# Fitting a nanobody to a charged helical surface

A helical surface rich in glutamate, aspartate and arginine poses a chemical problem: its flexible, charged side chains are well solvated, and a binder must compensate for the water it displaces. The target here was a bacterial coiled coil domain-containing protein, possibly a single domain of it, and the binder was a 124-residue nanobody.

Target sequence: MGPKENMGLKEAYLANREAELKEWDAKILQLEAKAEQAQAQVKIHYYEQLESLRAKQTSVREKLHELKQNSGAAWETLKIGLENAWHDLKGGLTSAAAKFK

Starting nanobody: QVQLQESGGGLVQAGGSLRLSCAASGRTFSIRDMGWFRQAPGKEREFVAAVYRLGGRTYYADSVKGRFTISRDNAKNTVFLQMNSLKPEDTAVYYCAGILWLLPSGKEYEVDYWGKGTQVTVSS

This is the structural model for those sequences.
């Protein structure tokens, strides 16, 4: 794959991840709204889950930022780290959504 | 809808202190990270400090570390910025903000809602 085509594929990958992250940000906002309306004794638990989700969201955004700043072999290694953080956030969202019901 | 109103700005001599307050109305204060940003004339708005919704965790721009302290009182829907050892370069309009997300460095962020701002002027 030539450098020009590789840059196009990297940009497409990053754009897709940015779009998906905005979708997940919206889901977190929905969970925040549910937590705001919850009864006091469960509200503390919901806030703990939201803080955990925010830490995972921060990790994903940090890794995405780092990926944007790199190329070549470093880019491929950093992409693996981003994908691991992505999986962790997705799992956290699924778990939180089940618990906020 | 959230409304943010800042207060506590004013004129102060270099080396002095001010305490800014930001009162929030609305229902989502307790689930937002809160922060302060500032804008000097002719410059872009820049991050100053943030505190996570549960308190405890704080983040500061390098230019204010050790001099400014952010805190929040969720029972009163209020966030504060204690500014010590003020310098002329701290002169700006200071904005309170409800933050959707923020990198700890303050280099990237998204703000949900802004306050109206309060002027801080530090004379030499």
């Amino acid at each position: 794959m030539g450098p020009k085509e590789n840059m196009g594929l990297k940009e497409a990958y990053l754009a897709n991840r940015e779009a998906e992250l905005k979708e997940w940000d919206a889901k977190i906002l929905q969970l925040e709204a549910k937590a705001e309306q919850a009864q006091a004794q469960v509200k503390i638990h919901y806030y703990e889950q939201l803080e955990s989700l925010r830490a995972k969201q921060t990790s994903v955004r940090e890794k995405l930022h780092e990926l944007k700043q790199n190329s070549g072999a470093a880019w491929e290694t950093l992409k693996i780290g981003l994908e691991n953080a992505w999986h962790d956030l997705k799992g956290g969202l699924t778990s939180a959504a089940a618990k906020f019901k | 809808q959230v409304q943010l109103q800042e207060s506590g700005g004013g004129l102060v001599q270099a080396g002095g202190s001010l305490r800014l307050s930001c009162a929030a109305s609305g229902r989502t204060f307790s689930i937002r990270d809160m922060g302060w940003f500032r804008q000097a004339p002719g410059k872009e708005r820049e991050f100053v400090a943030a505190v996570y919704r549960l308190g405890g965790r704080t983040y500061y721009a390098d230019s204010v570390k050790g001099r400014f302290t952010i805190s929040r009182d969720n029972a009163k829907n209020t966030v504060f910025l204690q500014m010590n050892s003020l310098k002329p370069e701290d002169t700006a309009v200071y904005y309170c903000a409800g933050i959707l997300w923020l990198l700890p460095s303050g280099k990237e962020y998204e703000v949900d809602y802004w306050g109206k701002g309060t002027q801080v002027t530090v004379s030499s």

All structures and binding changes came from a model's assessment of each variant's interface, and none was measured. Residues are numbered sequentially along each chain, without an antibody numbering scheme. Each mutant was compared with the parent sequence, meaning the best design up to that point.

## 1. G55L and K107E

G55L placed a leucine in CDR2, and K107E reversed a charge in CDR3. Neither old residue had assignable contacts, because the starting nanobody could not be placed reliably on the target. The mutant came out ahead in the prediction and became the parent sequence.

Binder L55 packed against target E51, and binder E107 hydrogen-bonded to target H65. Added nonpolar surface and a new polar partner may both have helped, but their effects could not be separated.

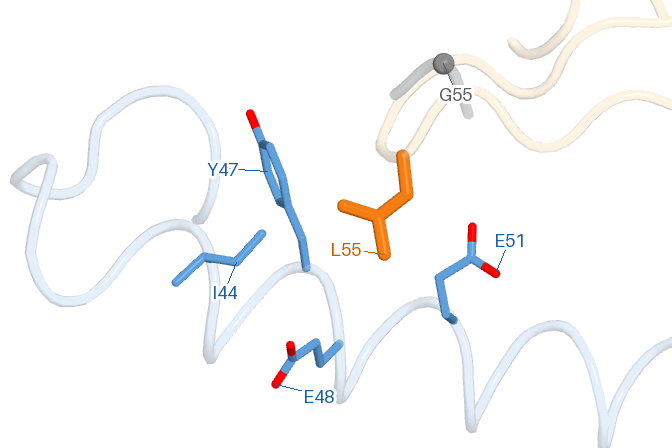
G55L near target I44, Y47, E48 and E51, with the old binder laid onto the new pose; old side chains are gray, new ones orange and target residues blue. In every panel, a dashed line is a polar contact in that particular model; the text follows the consensus of the predictions, so the two can differ.

## 2. E110P

Binder E110 in CDR3 only grazed target K22. Replacing it with proline was predicted to be severely damaging, and the edit was dropped.

The model no longer found a dependable binding arrangement. So faint a contact hardly explained the loss; proline, which restricts the backbone and lacks an amide hydrogen, may have disturbed the loop.

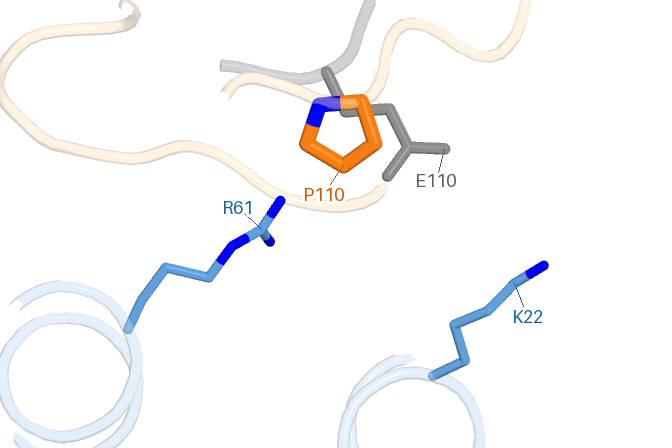
E110P, shown with target K22 and R61.

## 3. D33W

In CDR1, binder D33 formed a salt bridge with target R54. With tryptophan there, predicted binding was reduced, so the parent sequence stood.

W33 made no lasting contact with the target, although binder Y52 gained a hydrogen bond to target E32. In this background, the edit apparently surrendered a charge pair without supplying packing in return.

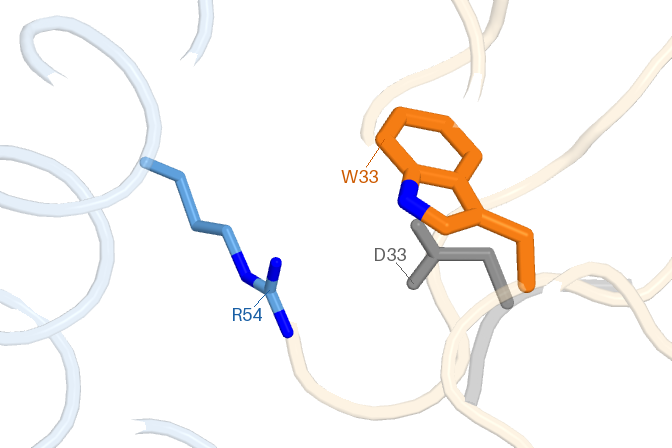
D33W, shown with target R54.

## 4. R53K and W101T

Binder R53 in CDR2 paired with the charge of target E36, while W101 in CDR3 lay against target R61. The mutant carrying lysine and threonine at these positions was inferior by the score and was set aside.

K53 kept the salt bridge, and T101 still touched target R61, so the partners alone did not explain the decline. Threonine offers much less surface than tryptophan, and lysine fewer hydrogen-bonding options than arginine; either could have mattered.

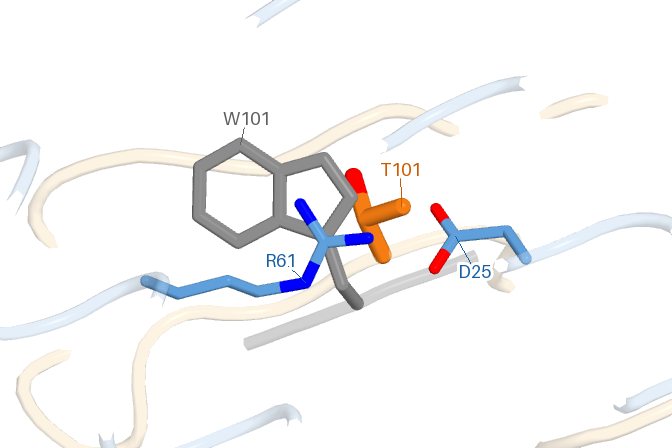
W101T, shown with target D25 and R61.

## 5. F29I

Binder F29 in CDR1 had no consistent contact with the target. The change to isoleucine was predicted to be neutral and was not retained.

I29 did not engage the target either. Exchanging hydrophobic side chains away from the interface seemed to matter little.

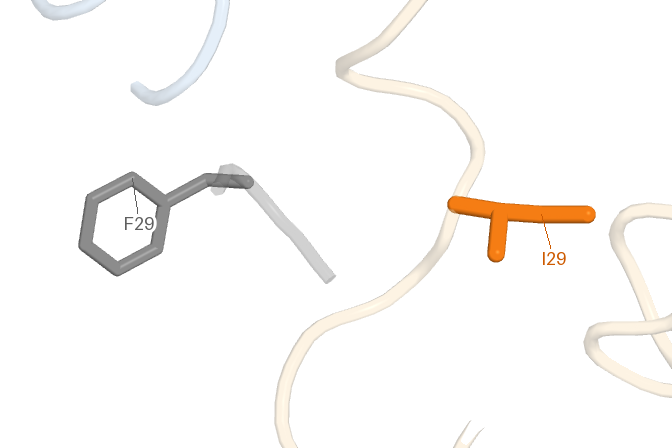
F29I, with the old binder laid onto the new pose and no target residue close enough to draw.

## 6. R53F and L103T

R53F removed the binder's salt bridge to target E36. L103T replaced a CDR3 leucine that rested on target R61, E62 and H65. The mutant fell far behind in the prediction, and neither edit was kept.

Its placement on the target became uncertain. Phenylalanine cannot pair with a carboxylate, and threonine is shorter and more polar than leucine, so either edit, or both, may have removed an anchor.

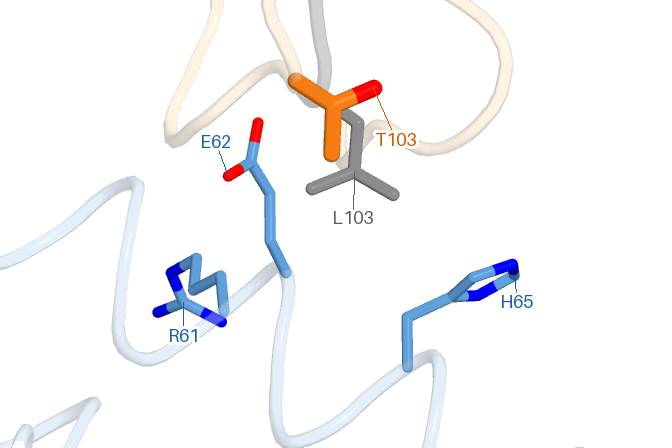
L103T with target R61, E62 and H65, the mutant laid onto the earlier design's pose.

## 7. F29S

This edit put a small, polar serine in place of binder F29, which had no stable target partner. Predicted binding was improved, and S29 entered the parent sequence.

The serine itself stayed out of contact, but binder R53 and L54 gained packing against target E36. The benefit was therefore probably indirect. Since isoleucine had been neutral, a smaller or more polar residue may have let the neighboring loops settle differently.

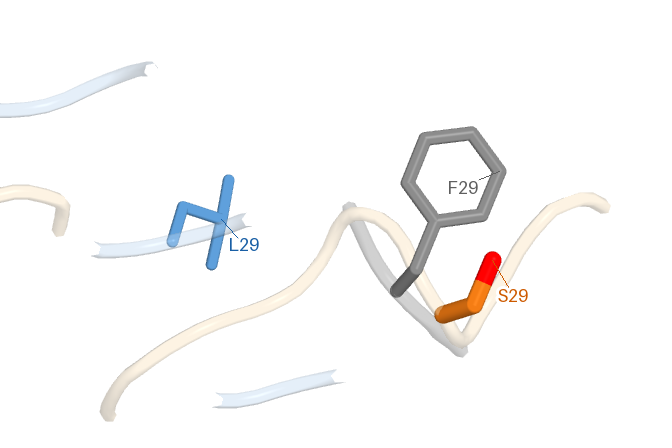
F29S, shown with target L29.

## 8. T28I and D33W

Two CDR1 residues changed together: T28, which had no regular target contact, became isoleucine, and D33, salt-bridged to target R54, became tryptophan. The pair was predicted to be advantageous, and both edits were carried forward.

I28 made no steady contact, but W33 now packed against target R54, a suitable partner because an indole can lie along an arginine side chain. Binder R32 gained a salt bridge to target D25, and binder Y52 gained packing and a hydrogen bond with target E32. Packing was lost between binder R32 and target R54, binder R53 and target E36, and binder L54 and target L50.

D33W had been deleterious alone in mutant 3. Its effect seemingly depended on I28, the inherited S29, or both, though I28 might also have supplied the gain itself.

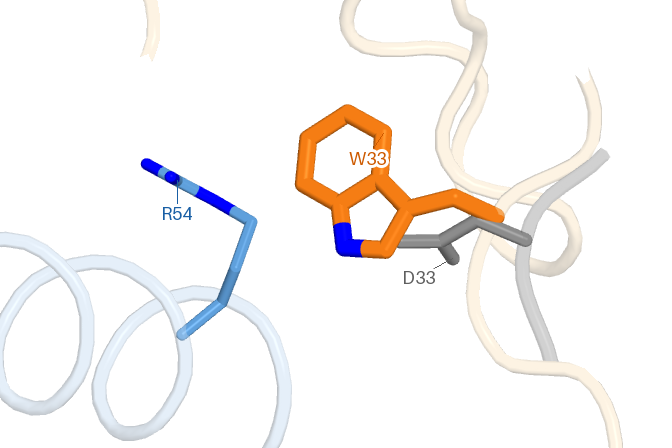
D33W, shown with target R54.

## 9. L100R

Binder L100 in CDR3 packed against target D25 and L29. Arginine at this position came out behind in the prediction, and leucine stayed.

R100 merely brushed target D25, and binder R32 lost its hydrogen bond to target Q57. Binder E108 gained packing on target H65, and binder E110 was no longer close to the like charge of target D25, but these shifts did not compensate. The position appeared to need nonpolar packing despite the nearby acid.

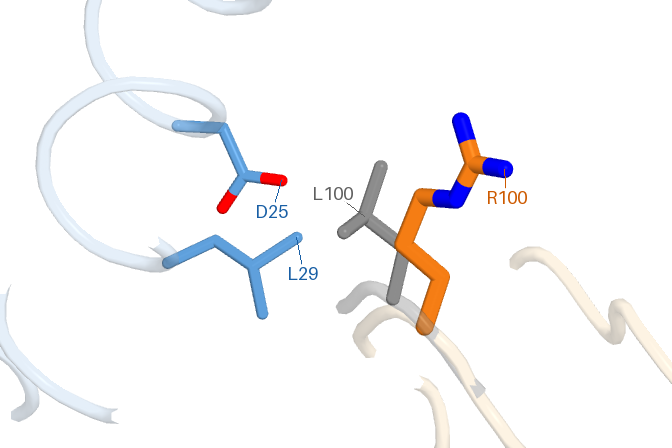
L100R, shown with target D25 and L29.

## 10. L54F

In CDR2, binder L54 lay against target E32 and E36. Phenylalanine was predicted to be strongly deleterious and was not adopted.

F54 touched the same glutamates, but binder L100 lost its packing on target D25 and L29. Binder R32 lost its hydrogen bond to target Q57 and gained one to the backbone of target D25. The larger ring may have shifted the nanobody enough to loosen contacts in other loops.

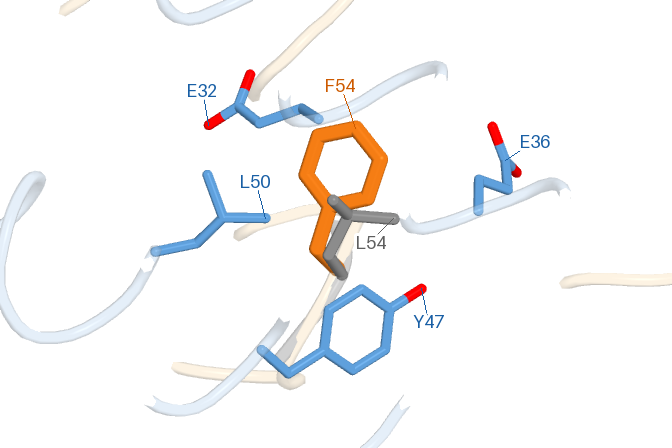
L54F, shown with target E32, E36, Y47 and L50.

## 11. Y52H

Binder Y52 in CDR2 hydrogen-bonded to target E32 and packed against both that residue and target R54. The histidine mutant was superior by the score and became the parent sequence.

H52 kept the hydrogen bond without the packing, while binder L55 gained contacts with target L50 and R54. The smaller ring probably preserved the polar interaction while letting that leucine seat more fully.

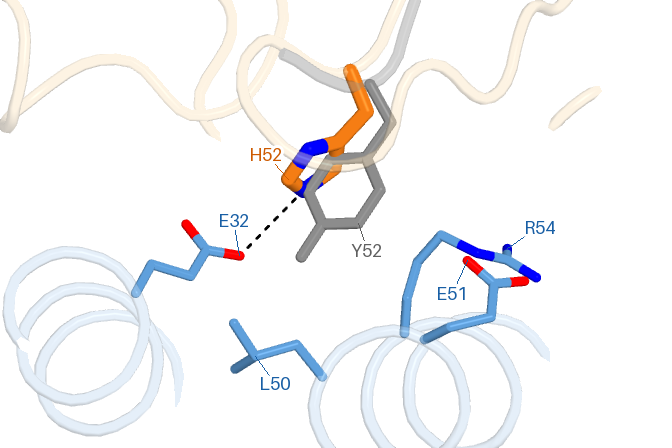
Y52H, shown with target E32, L50, E51 and R54.

## 12. L103F

This edit enlarged the CDR3 leucine that packed against target R61, E62 and H65. Predicted binding was sharply reduced, so L103 remained.

No trustworthy pose emerged. The rigid ring may not have fitted where leucine did, suggesting that shape mattered here as well as hydrophobicity.

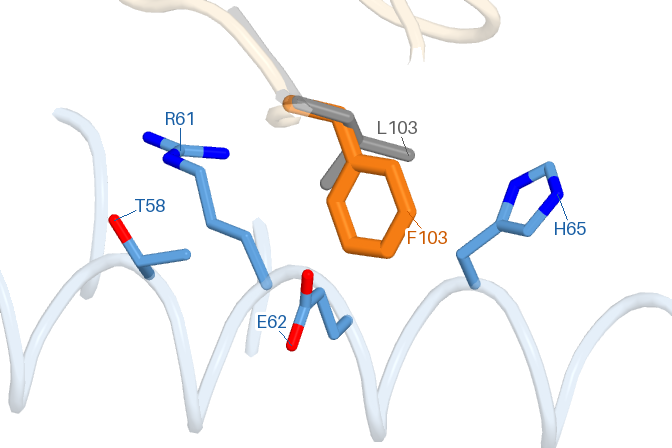
L103F with target T58, R61, E62 and H65, the mutant laid onto the earlier design's pose.

## 13. L55V

Binder L55 now sat against target Y47, L50, E51 and R54. Shortening it to valine left the mutant far behind in the prediction, and the edit was discarded.

The model could not settle on a bound arrangement. Valine branches next to the backbone and probably could not reach across this partly hydrophobic patch.

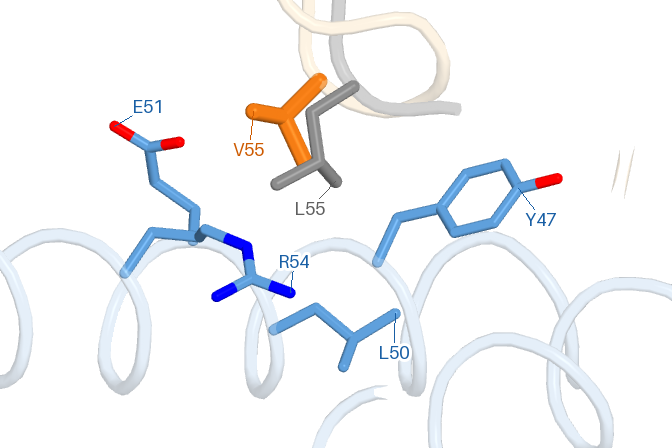
L55V, shown with target Y47, L50, E51 and R54.

## 14. W33E and L100E

Glutamates replaced binder W33, which packed on target R54, and binder L100, which packed on target D25 and L29. Together they were predicted to be highly damaging, and the parent sequence was unchanged.

The pose became unreliable. E100 would have brought negative charge toward target D25 and L29, while E33 gave up aromatic packing. An acid at binder position 33 had earlier paired with target R54, so E100 was the likelier cause, but neither edit was tested alone.

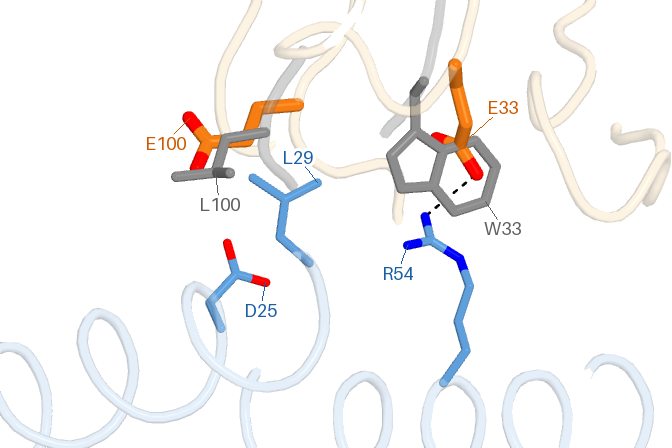
L100E and W33E, shown with target D25, L29 and R54.

## 15. R57S and L102V

Binder R57 in CDR2 formed a salt bridge with target E51 and packed against the like-charged target R54. Binder L102 in CDR3 had no persistent target contact. Serine and valine at these positions were predicted to be tolerated, with no clear gain, and were not kept.

S57 hydrogen-bonded to target E51 and still touched target R54, while V102 stayed out of contact. Binder Y59 gained a hydrogen bond to target T58. Relief from repulsion may have offset the lost salt bridge.

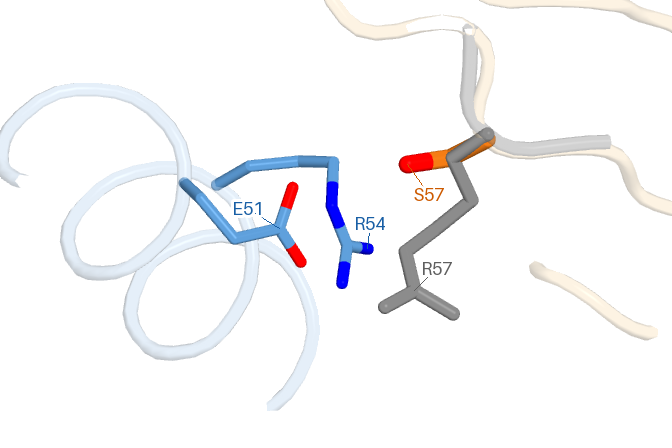
R57S, shown with target E51 and R54.

## 16. Y59K

Binder Y59, at the end of CDR2, hydrogen-bonded to target R54. The lysine mutant was greatly inferior by the score, and tyrosine was retained.

No credible pose remained. Lysine would have replaced a hydrogen-bond acceptor with a positive charge near the arginine, a likely source of repulsion.

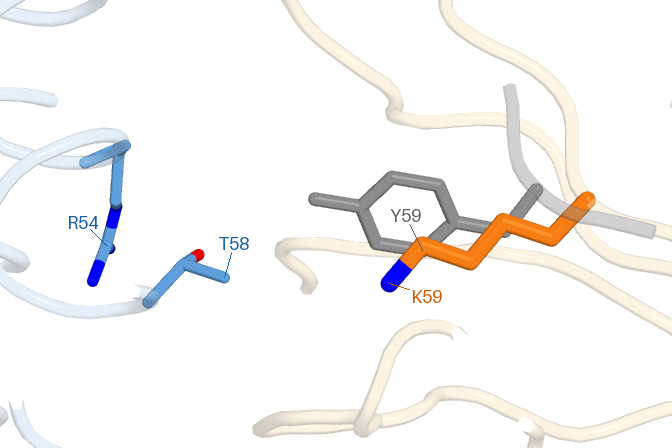
Y59K, shown with target R54 and T58.

## The resulting design

Mutant 11 was the best overall, carrying T28I, F29S, D33W, Y52H, G55L and K107E. It came out far ahead of the start in the prediction, with a confidently modelled interface.

Final nanobody: QVQLQESGGGLVQAGGSLRLSCAASGRISSIRWMGWFRQAPGKEREFVAAVHRLLGRTYYADSVKGRFTISRDNAKNTVFLQMNSLKPEDTAVYYCAGILWLLPSGEEYEVDYWGKGTQVTVSS

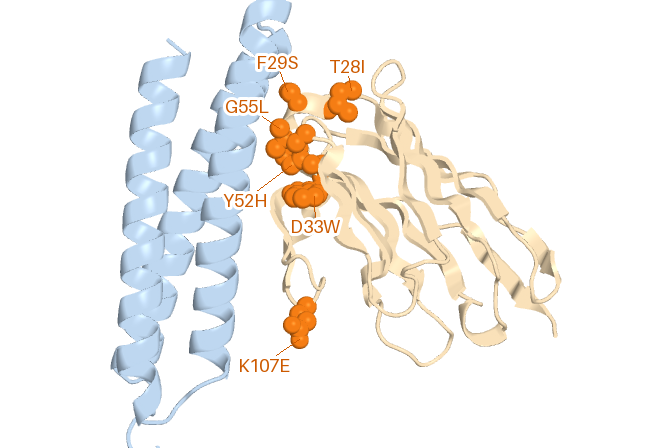
The final complex, with the target pale blue, the binder pale orange and side chains that differ from the start as orange spheres.

## What the predictions favor

The predictions favored leucine at four binder positions: 54 against target E32 and E36; 55 against target Y47, L50, E51 and R54; 100 against target D25 and L29; and 103 against target R61, E62 and H65. Binder W101 and P104 extended the CDR3 packing over target R61, T58 and E62.

Around these, the modelled interface matched basic residues to acids: binder R32 to target D25 and E32, and binder R53 to target E36. Binder H52 supplied a compact hydrogen-bonding ring for target E32, and binder E108 engaged target H65 and K68. Target R54 accommodated the aromatic face of binder W33 and a hydrogen bond from binder Y59, although W33 was favored only alongside I28 and S29. Binder positions 57 and 102 appeared more permissive.

The predictions argued against phenylalanine at binder positions 54 and 103, valine at 55, charge at 100, lysine at 59 and proline at 110. On this highly charged surface, they favored keeping closely fitted nonpolar side chains, even where a nearby target charge seemed to invite a salt bridge.